User: The target is an eCIS core domain-containing protein from Gammaproteobacteria: MYQEEQEPAPMPVQRKNNTGLPDHIKAGVEHLSGMSMDHVRVSYNSPRPAQLNAHAYAQGNRILMAPGQAHHVAHEAWHVVQQAQGRVAPTTQFAGQAINDSPALEREADVMGAKAASVGRGLV
The starting binder is an antibody Fv: VH: QVQLQQSGPRLVRPSQTLSLTCAISGDSISSGIAFWSWIRQSPSRGLEWLGRTSNSPYAINYYAVSVKSRITVNPDTSRNQFTLQLNSVTPEDTALYYCARSSSSPFNPDAFAYWGQGTLVTVSS VL: QSALTQPASVSGSPGQSITISCTGTSSDVGGLRFVSWYQQHPDKAPKVLLYDASKRPSGVSSRFSGSKSGNTASLTISGLQAEDQADYHCSSVALGGRWVFGGGTKLTVL

Structure prediction before any mutation:
């Protein structure tokens, strides 16, 4: 359908996905959490996870993925949800960095990350 | 044990705003993984989901297309309740209104497991 | 019109099994997501029987089972009992993250 106005400005401001999350992952996580992910930023091919002996990690609103690990981004996005909900506390230290390694939160992130990917394909 | 208790008017005139409240006990609206919905039921339309809210950081509210221009669902953390406002009502908005709780956690149903008692609202001149 | 189609009524005798279908009728609800089933007795709020197409909440009888294939979900009630006489509703999540309900099915136990 053609818009009533040919000239694109002034047009309504559209929210663009500038997060680095794939569109379906962002949509799925937002649906399942009820929480906007617009503030999230993903860095792919980061050397930082290896320095923490990890393939990827989430800290606050940032997700850092080691090279070749992009397929795990939904899992990390769910960690952002868990952190925003106030459910994450340090459980150990590595390289001077506070780390949470709770098996329960990791299992939740696996389950909800996979669910978000599946649900999100139906939402976009 | 979660319980949802509804309150609000039973008669509303056309063009006015329908406002209903759902008070929560046995759970907190701030639980983080719960969604708080309004659903209505009429003989002609059956069950109709209207919208939901969550009380979380960066919350997104979702609304049914049929009412999205007229509806607001708001949490009220200080009173552990949430509200429905439906503007510019017509007789077609006459229905039995329910509030309901759902969640998306791996250990809770992705369904409406807890319902309020229902409030029959008539929209009539 | 509901985007999910259910038969208006079904009937069965005590001890029999019956199946209630729920079919997505548009691309919005094709593939059926987060299918859930509710039982509703007169003057009562709906009660969830199944979620995610086939999972039972704690406390729901194993006589209730569900399946999904393509655009159709099914609720099966085995060993029908008089108290199963009620309305049954299906729901799914449509495109855009909105819940939709089927039109409902009245089950009569004869």
Where is the site?

Reply: It is mostly helical, covering target E30 to S33, W78, A84, Q85 and several residues from V111 to L123, plus loop residues G34 to S36, H39 and V124. All structures and binding effects here are computed, not measured. Numbering runs sequentially along each chain, without an antibody scheme. The starting design has no reliable placement on the target, so what its residues touch is unknown.

User: Is G to K at light position 97, in CDR-L3, predicted to improve on the start?

Reply: No, it is a predicted step backward. Lysine adds bulk and charge and restricts the backbone, but with the pose still uncertain, the cause is unclear.

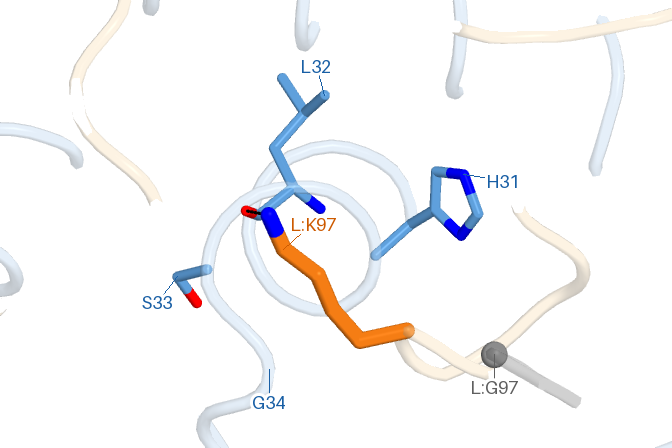
G to K at light 97 near target H31 to G34, old binder overlaid on the new pose, with the old side chain gray, the new orange and target residues blue. These views use one predicted model apiece and draw its polar contacts as dashes; the text goes by what most predictions agree on, which may be fewer bonds.

User: Should I to L at heavy 33, in CDR-H1, and S to D at heavy 54, in CDR-H2, go into affinity maturation?

Reply: No; together they are predicted to undermine binding. One moves a hydrophobic branch and the other adds negative charge, and no dependable pose shows which matters.

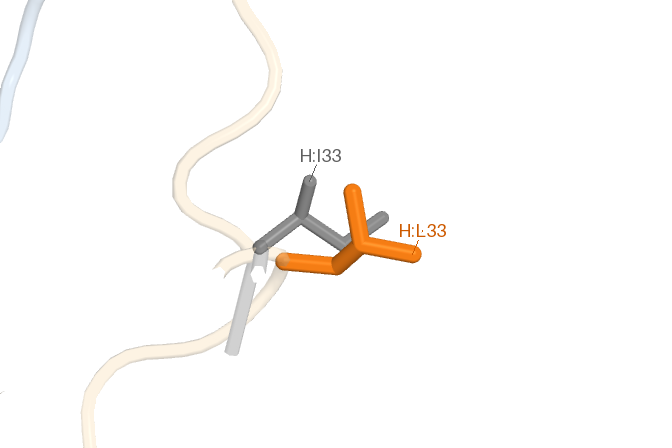
I to L at heavy 33, old binder overlaid on the new pose, with no target residue close enough to draw.

User: Would Y to T at heavy 58 and I to Q at heavy 60, both in CDR-H2, disrupt binding?

Reply: Yes, modelled binding suffers. Both remove hydrophobic surface, a possible cause, though the placement remains unresolved.

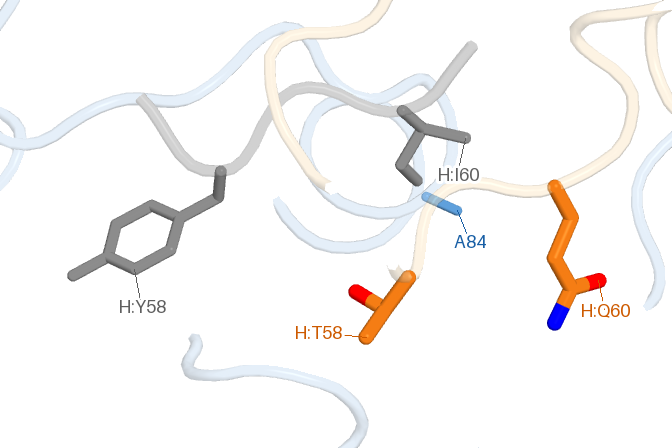
Y to T at heavy 58 and I to Q at heavy 60 with target A84, old binder overlaid on the new pose.

User: Could F to Y at heavy 35, in CDR-H1, give a tighter hold?

Reply: No, the predicted hold is looser. The added hydroxyl might be costly to bury, but there is no trustworthy pose to check.

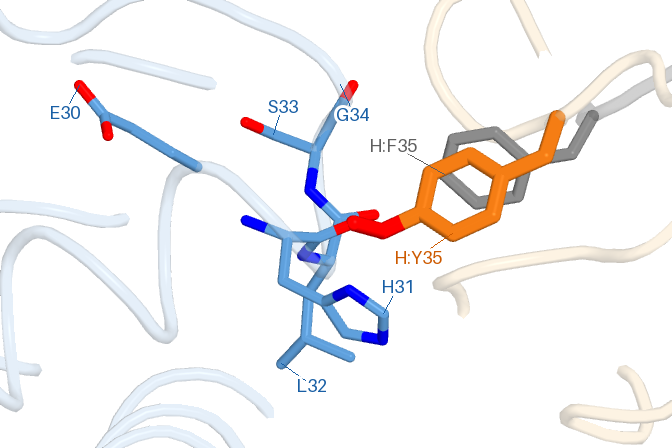
F to Y at heavy 35, with target E30 to G34.

User: Is P to I at heavy 57, in CDR-H2, an improvement?

Reply: No, it is computed to be a step backward. A branched side chain replaces the rigid ring, and no reliable contacts explain the result.

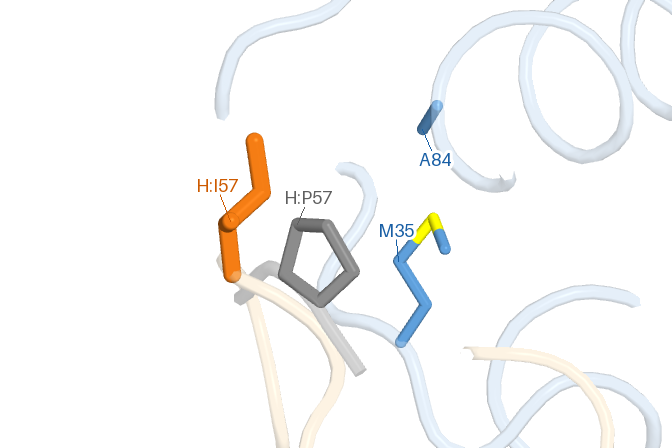
P to I at heavy 57, with target M35 and A84.

User: Should maturation include G to S at heavy 32, in CDR-H1, with D to L at heavy 110, in CDR-H3?

Reply: No; the pair is expected to weaken binding. This mutant, also without a settled pose, loses both a flexible glycine and a negative charge, so neither takes the blame alone.

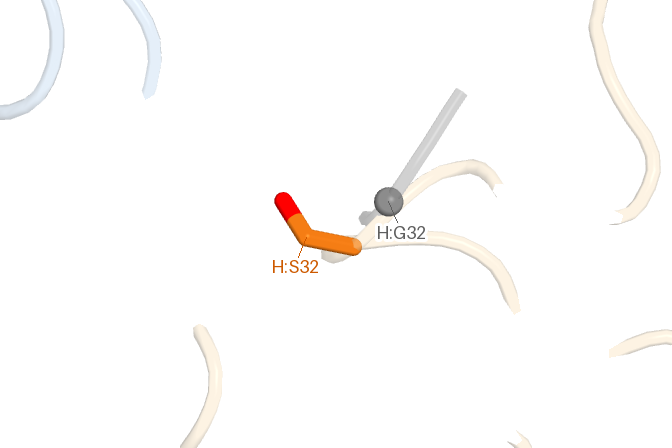
G to S at heavy 32, old binder overlaid on the new pose, with no target residue in drawing range.

User: Would F to Y at heavy 35 with G to A at light 97 disrupt binding?

Reply: Yes, predicted binding is impaired, and the pose stays uncertain. The tyrosine is also unfavorable alone, so the alanine's effect is unknown.

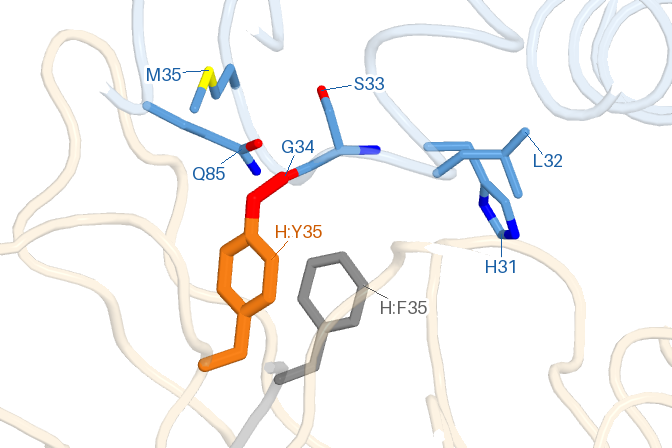
F to Y at heavy 35, with target H31 to M35 and Q85.

User: Could I to Y at heavy 33 with Y to T at heavy 58 tighten the hold?

Reply: No, the modelled hold loosens. Both mutants with threonine at heavy 58 fare worse, hinting that the ring is useful, but neither isolates it or gives a credible pose.

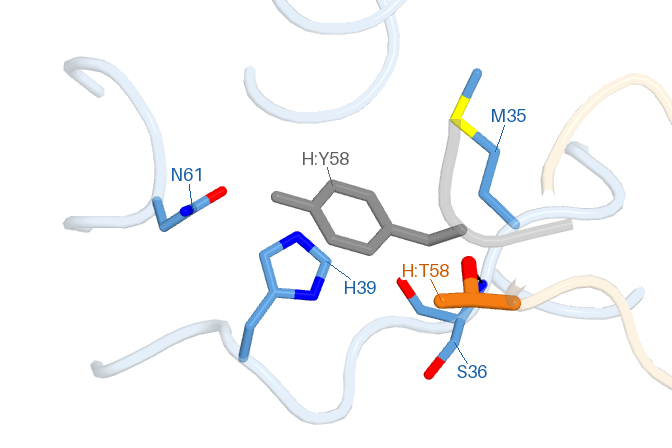
Y to T at heavy 58, with target M35, S36, H39 and N61.

User: Does R to L at heavy 52, in CDR-H2, improve on the best design so far?

Reply: No, it is a predicted step backward from the start. Leucine lacks arginine's charge and side-chain hydrogen bonding, though no firm pose ties that to the outcome.

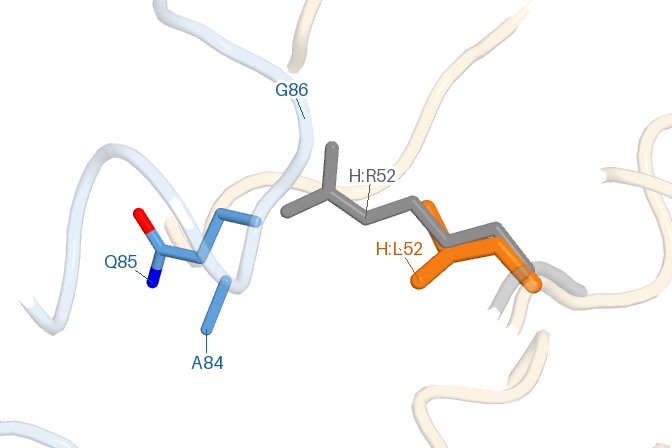
R to L at heavy 52 with target A84, Q85 and G86, old binder overlaid on the new pose.

User: Should N to V at heavy 55, also in CDR-H2, go into maturation?

Reply: Yes; it is predicted to boost binding and is carried forward. The binder now has a credible pose, yet the valine makes no consistent target contact. It may act indirectly, its branched side chain favoring a suitable loop shape.

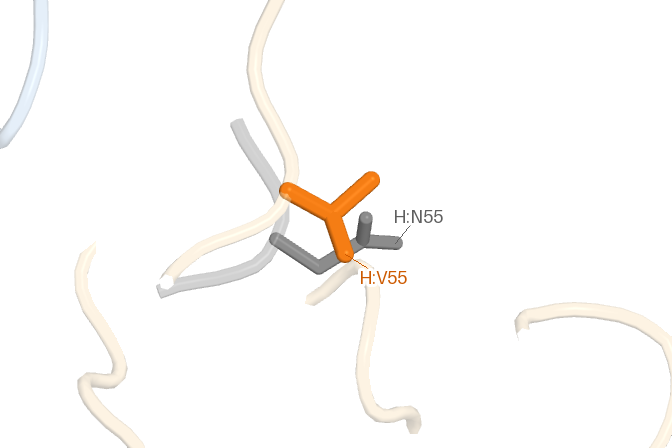
N to V at heavy 55, with no target residue near enough to draw.

User: Would L to K at light 95, in CDR-L3, disrupt binding?

Reply: The leucine rests against target L123. Replacing it enhances predicted binding, so the lysine joins heavy V55 in the best design so far. It touches both target L123 and V124. Elsewhere, light R33 gains a hydrogen bond to the target G122 backbone, while heavy S56 loses contact with target M35. Lysine's long carbon chain probably preserves the packing while reaching farther along the target's end.

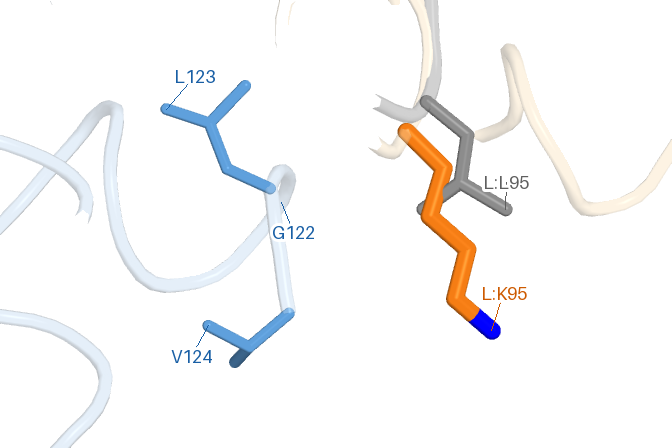
L to K at light 95, with target G122, L123 and V124.

User: Could V to I at light 93, in the same loop, give a tighter hold?

Reply: The valine lies against target H31. The predicted hold stays similar, so the replacement is not kept. Isoleucine touches the same histidine, and heavy S56 regains target M35, but the extra carbon apparently adds little.

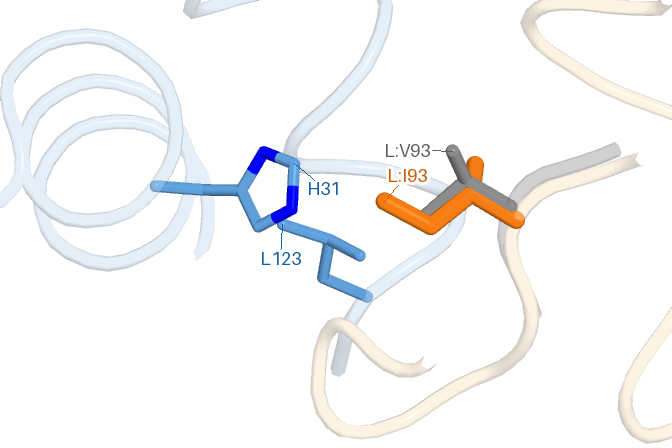
V to I at light 93, with target H31 and L123.

User: Are P to K at heavy 106 and D to H at heavy 110, both in CDR-H3, an improvement together?

Reply: The proline sits against target V111 and M112, and the aspartate forms a salt bridge with target K115. The mutant is a large predicted step backward and can no longer be placed reliably. Putting a charge on a hydrophobic patch and removing the lysine's partner could each contribute.

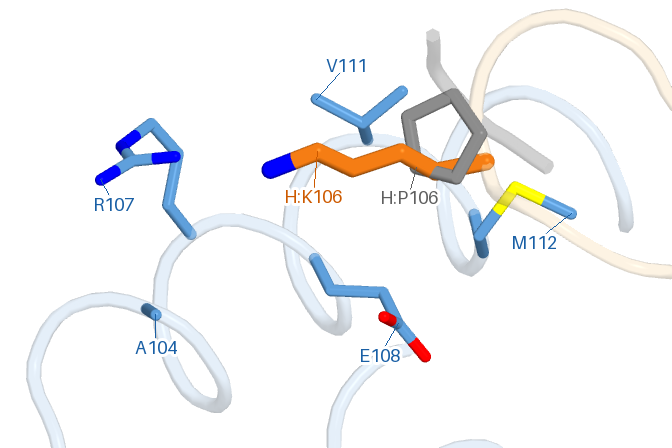
P to K at heavy 106, with target A104, R107, E108, V111 and M112.

User: Should P to V at heavy 57 go into maturation?

Reply: The proline contacts target A84. The replacement is optional; predicted binding seems unaffected, and proline stays. Valine makes no lasting contact, but heavy S54 gains a hydrogen bond to the target G34 backbone, which may compensate.

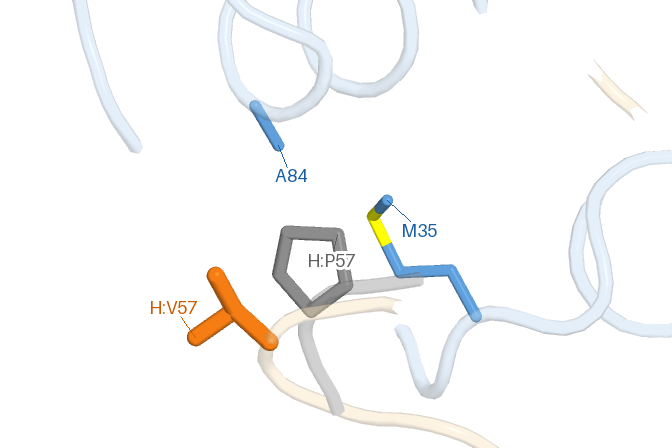
P to V at heavy 57, with target M35 and A84.

User: Would P to A at heavy 57 with F to A at light 34, in CDR-L1, disrupt binding?

Reply: The proline meets target A84, while the phenylalanine spans target H31, L32, K115 and V119. Yes, modelled binding is severely disrupted. Neither alanine holds a contact, and light R33 loses its packing and hydrogen bond with target G122. Since heavy 57 tolerates valine, losing the ring that bridges two target segments is the likelier cause, though neither alanine is tested alone.

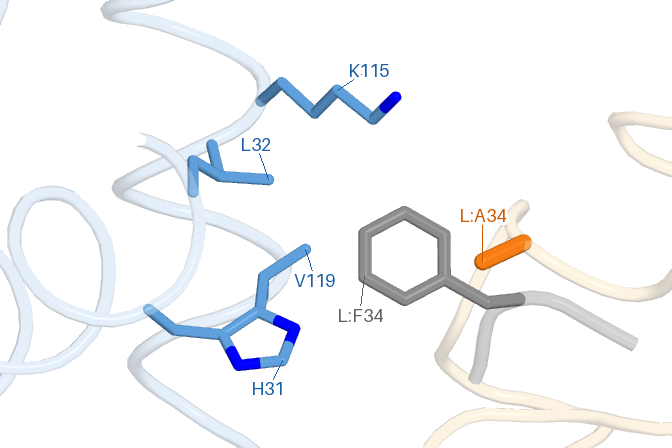
F to A at light 34, with target H31, L32, K115 and V119.

User: Could S to L at heavy 54 tighten the hold?

Reply: The serine only grazes target G34. No, the predicted hold is far looser, and the pose becomes unreliable. Leucine may be too bulky so near the target backbone, or may distort CDR-H2.

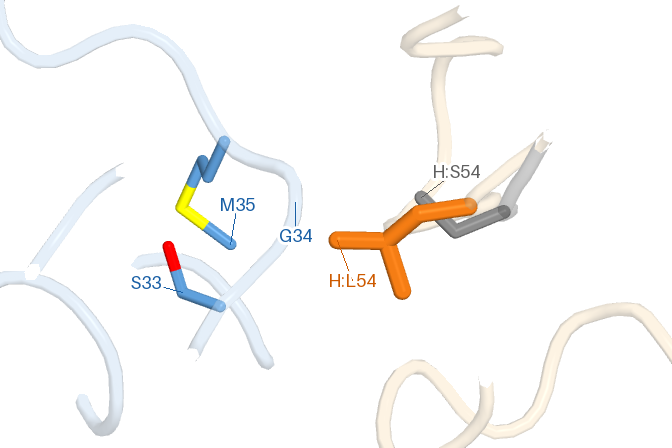
S to L at heavy 54 with target S33, G34 and M35, the mutant overlaid on the earlier design's pose.

User: Do G to R at light 30 and R to D at light 33, both in CDR-L1, improve on the best design so far?

Reply: The glycine has no stable contact, while light R33 touches target V119 and G122 and hydrogen-bonds to the latter's backbone. Yes, the pair is a predicted improvement, and both are kept. Light R30 hydrogen-bonds to the target V124 backbone, whereas light D33 has no regular target partner. Heavy S56 regains target M35, and light F34 trades target L32 for S118. An arginine may be better placed at light 30 to engage the target's end, but the two effects cannot be separated.

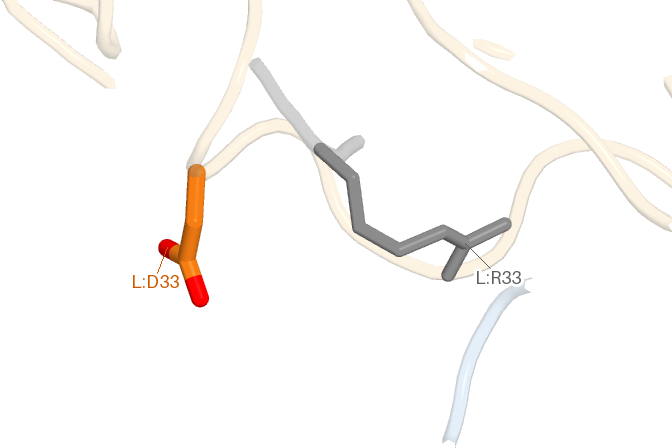
R to D at light 33, old binder overlaid on the new pose, with no target residue close enough to show.

User: Which design is best overall?

Reply: The one carrying heavy V55 with light R30, D33 and K95. It ranks far above the start in the predictions, with a confidently modelled interface.
Its sequence is: VH: QVQLQQSGPRLVRPSQTLSLTCAISGDSISSGIAFWSWIRQSPSRGLEWLGRTSVSPYAINYYAVSVKSRITVNPDTSRNQFTLQLNSVTPEDTALYYCARSSSSPFNPDAFAYWGQGTLVTVSS VL: QSALTQPASVSGSPGQSITISCTGTSSDVRGLDFVSWYQQHPDKAPKVLLYDASKRPSGVSSRFSGSKSGNTASLTISGLQAEDQADYHCSSVAKGGRWVFGGGTKLTVL

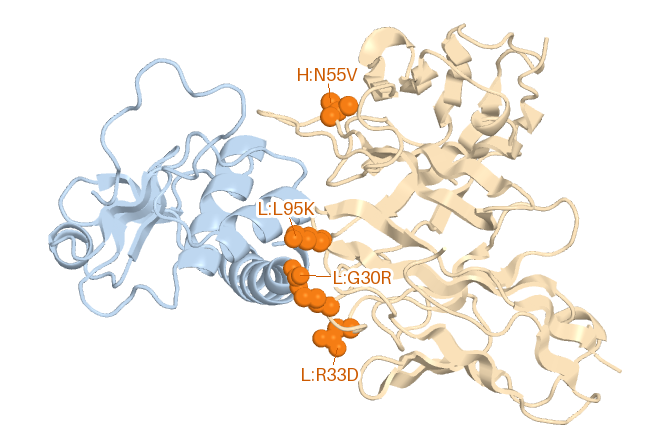
The final complex, target pale blue and binder pale orange, with side chains that differ from the start as orange spheres.

User: What does this target want from a binder?

Reply: The predictions favor hydrogen bonds to the target backbone from H31 to S36. Heavy R52 and Y62 bond to target H31, heavy S104 to target L32, and heavy S56 to target G34, while heavy I60 and Y58 pair backbone to backbone with target G34 and S36. Hydrophobic side chains flank these bonds: heavy I33 against target S33 and W78, and heavy F35 against target L32 to G34.

Along the target's last helix, they favor nonpolar heavy P106 on target V111 and M112, acidic heavy D110 and light D52 around target K115, and aromatic light F34 across target K115, S118 and V119. At the chain's end, light V93 and G96 meet target L123, and the long, basic light R30 and K95 reach target V124. Valine is preferred to asparagine at heavy 55, despite lacking a direct contact.

The predictions argue against leucine at heavy 52 or 54, tyrosine at heavy 35 and lysine at light 97, where the glycine backbone bonds to target H31. Heavy 57 accepts valine, although isoleucine fares worse in the starting design. On the weaker evidence of paired replacements, they also favor leaving heavy Y58, P106 and D110 and light F34 intact.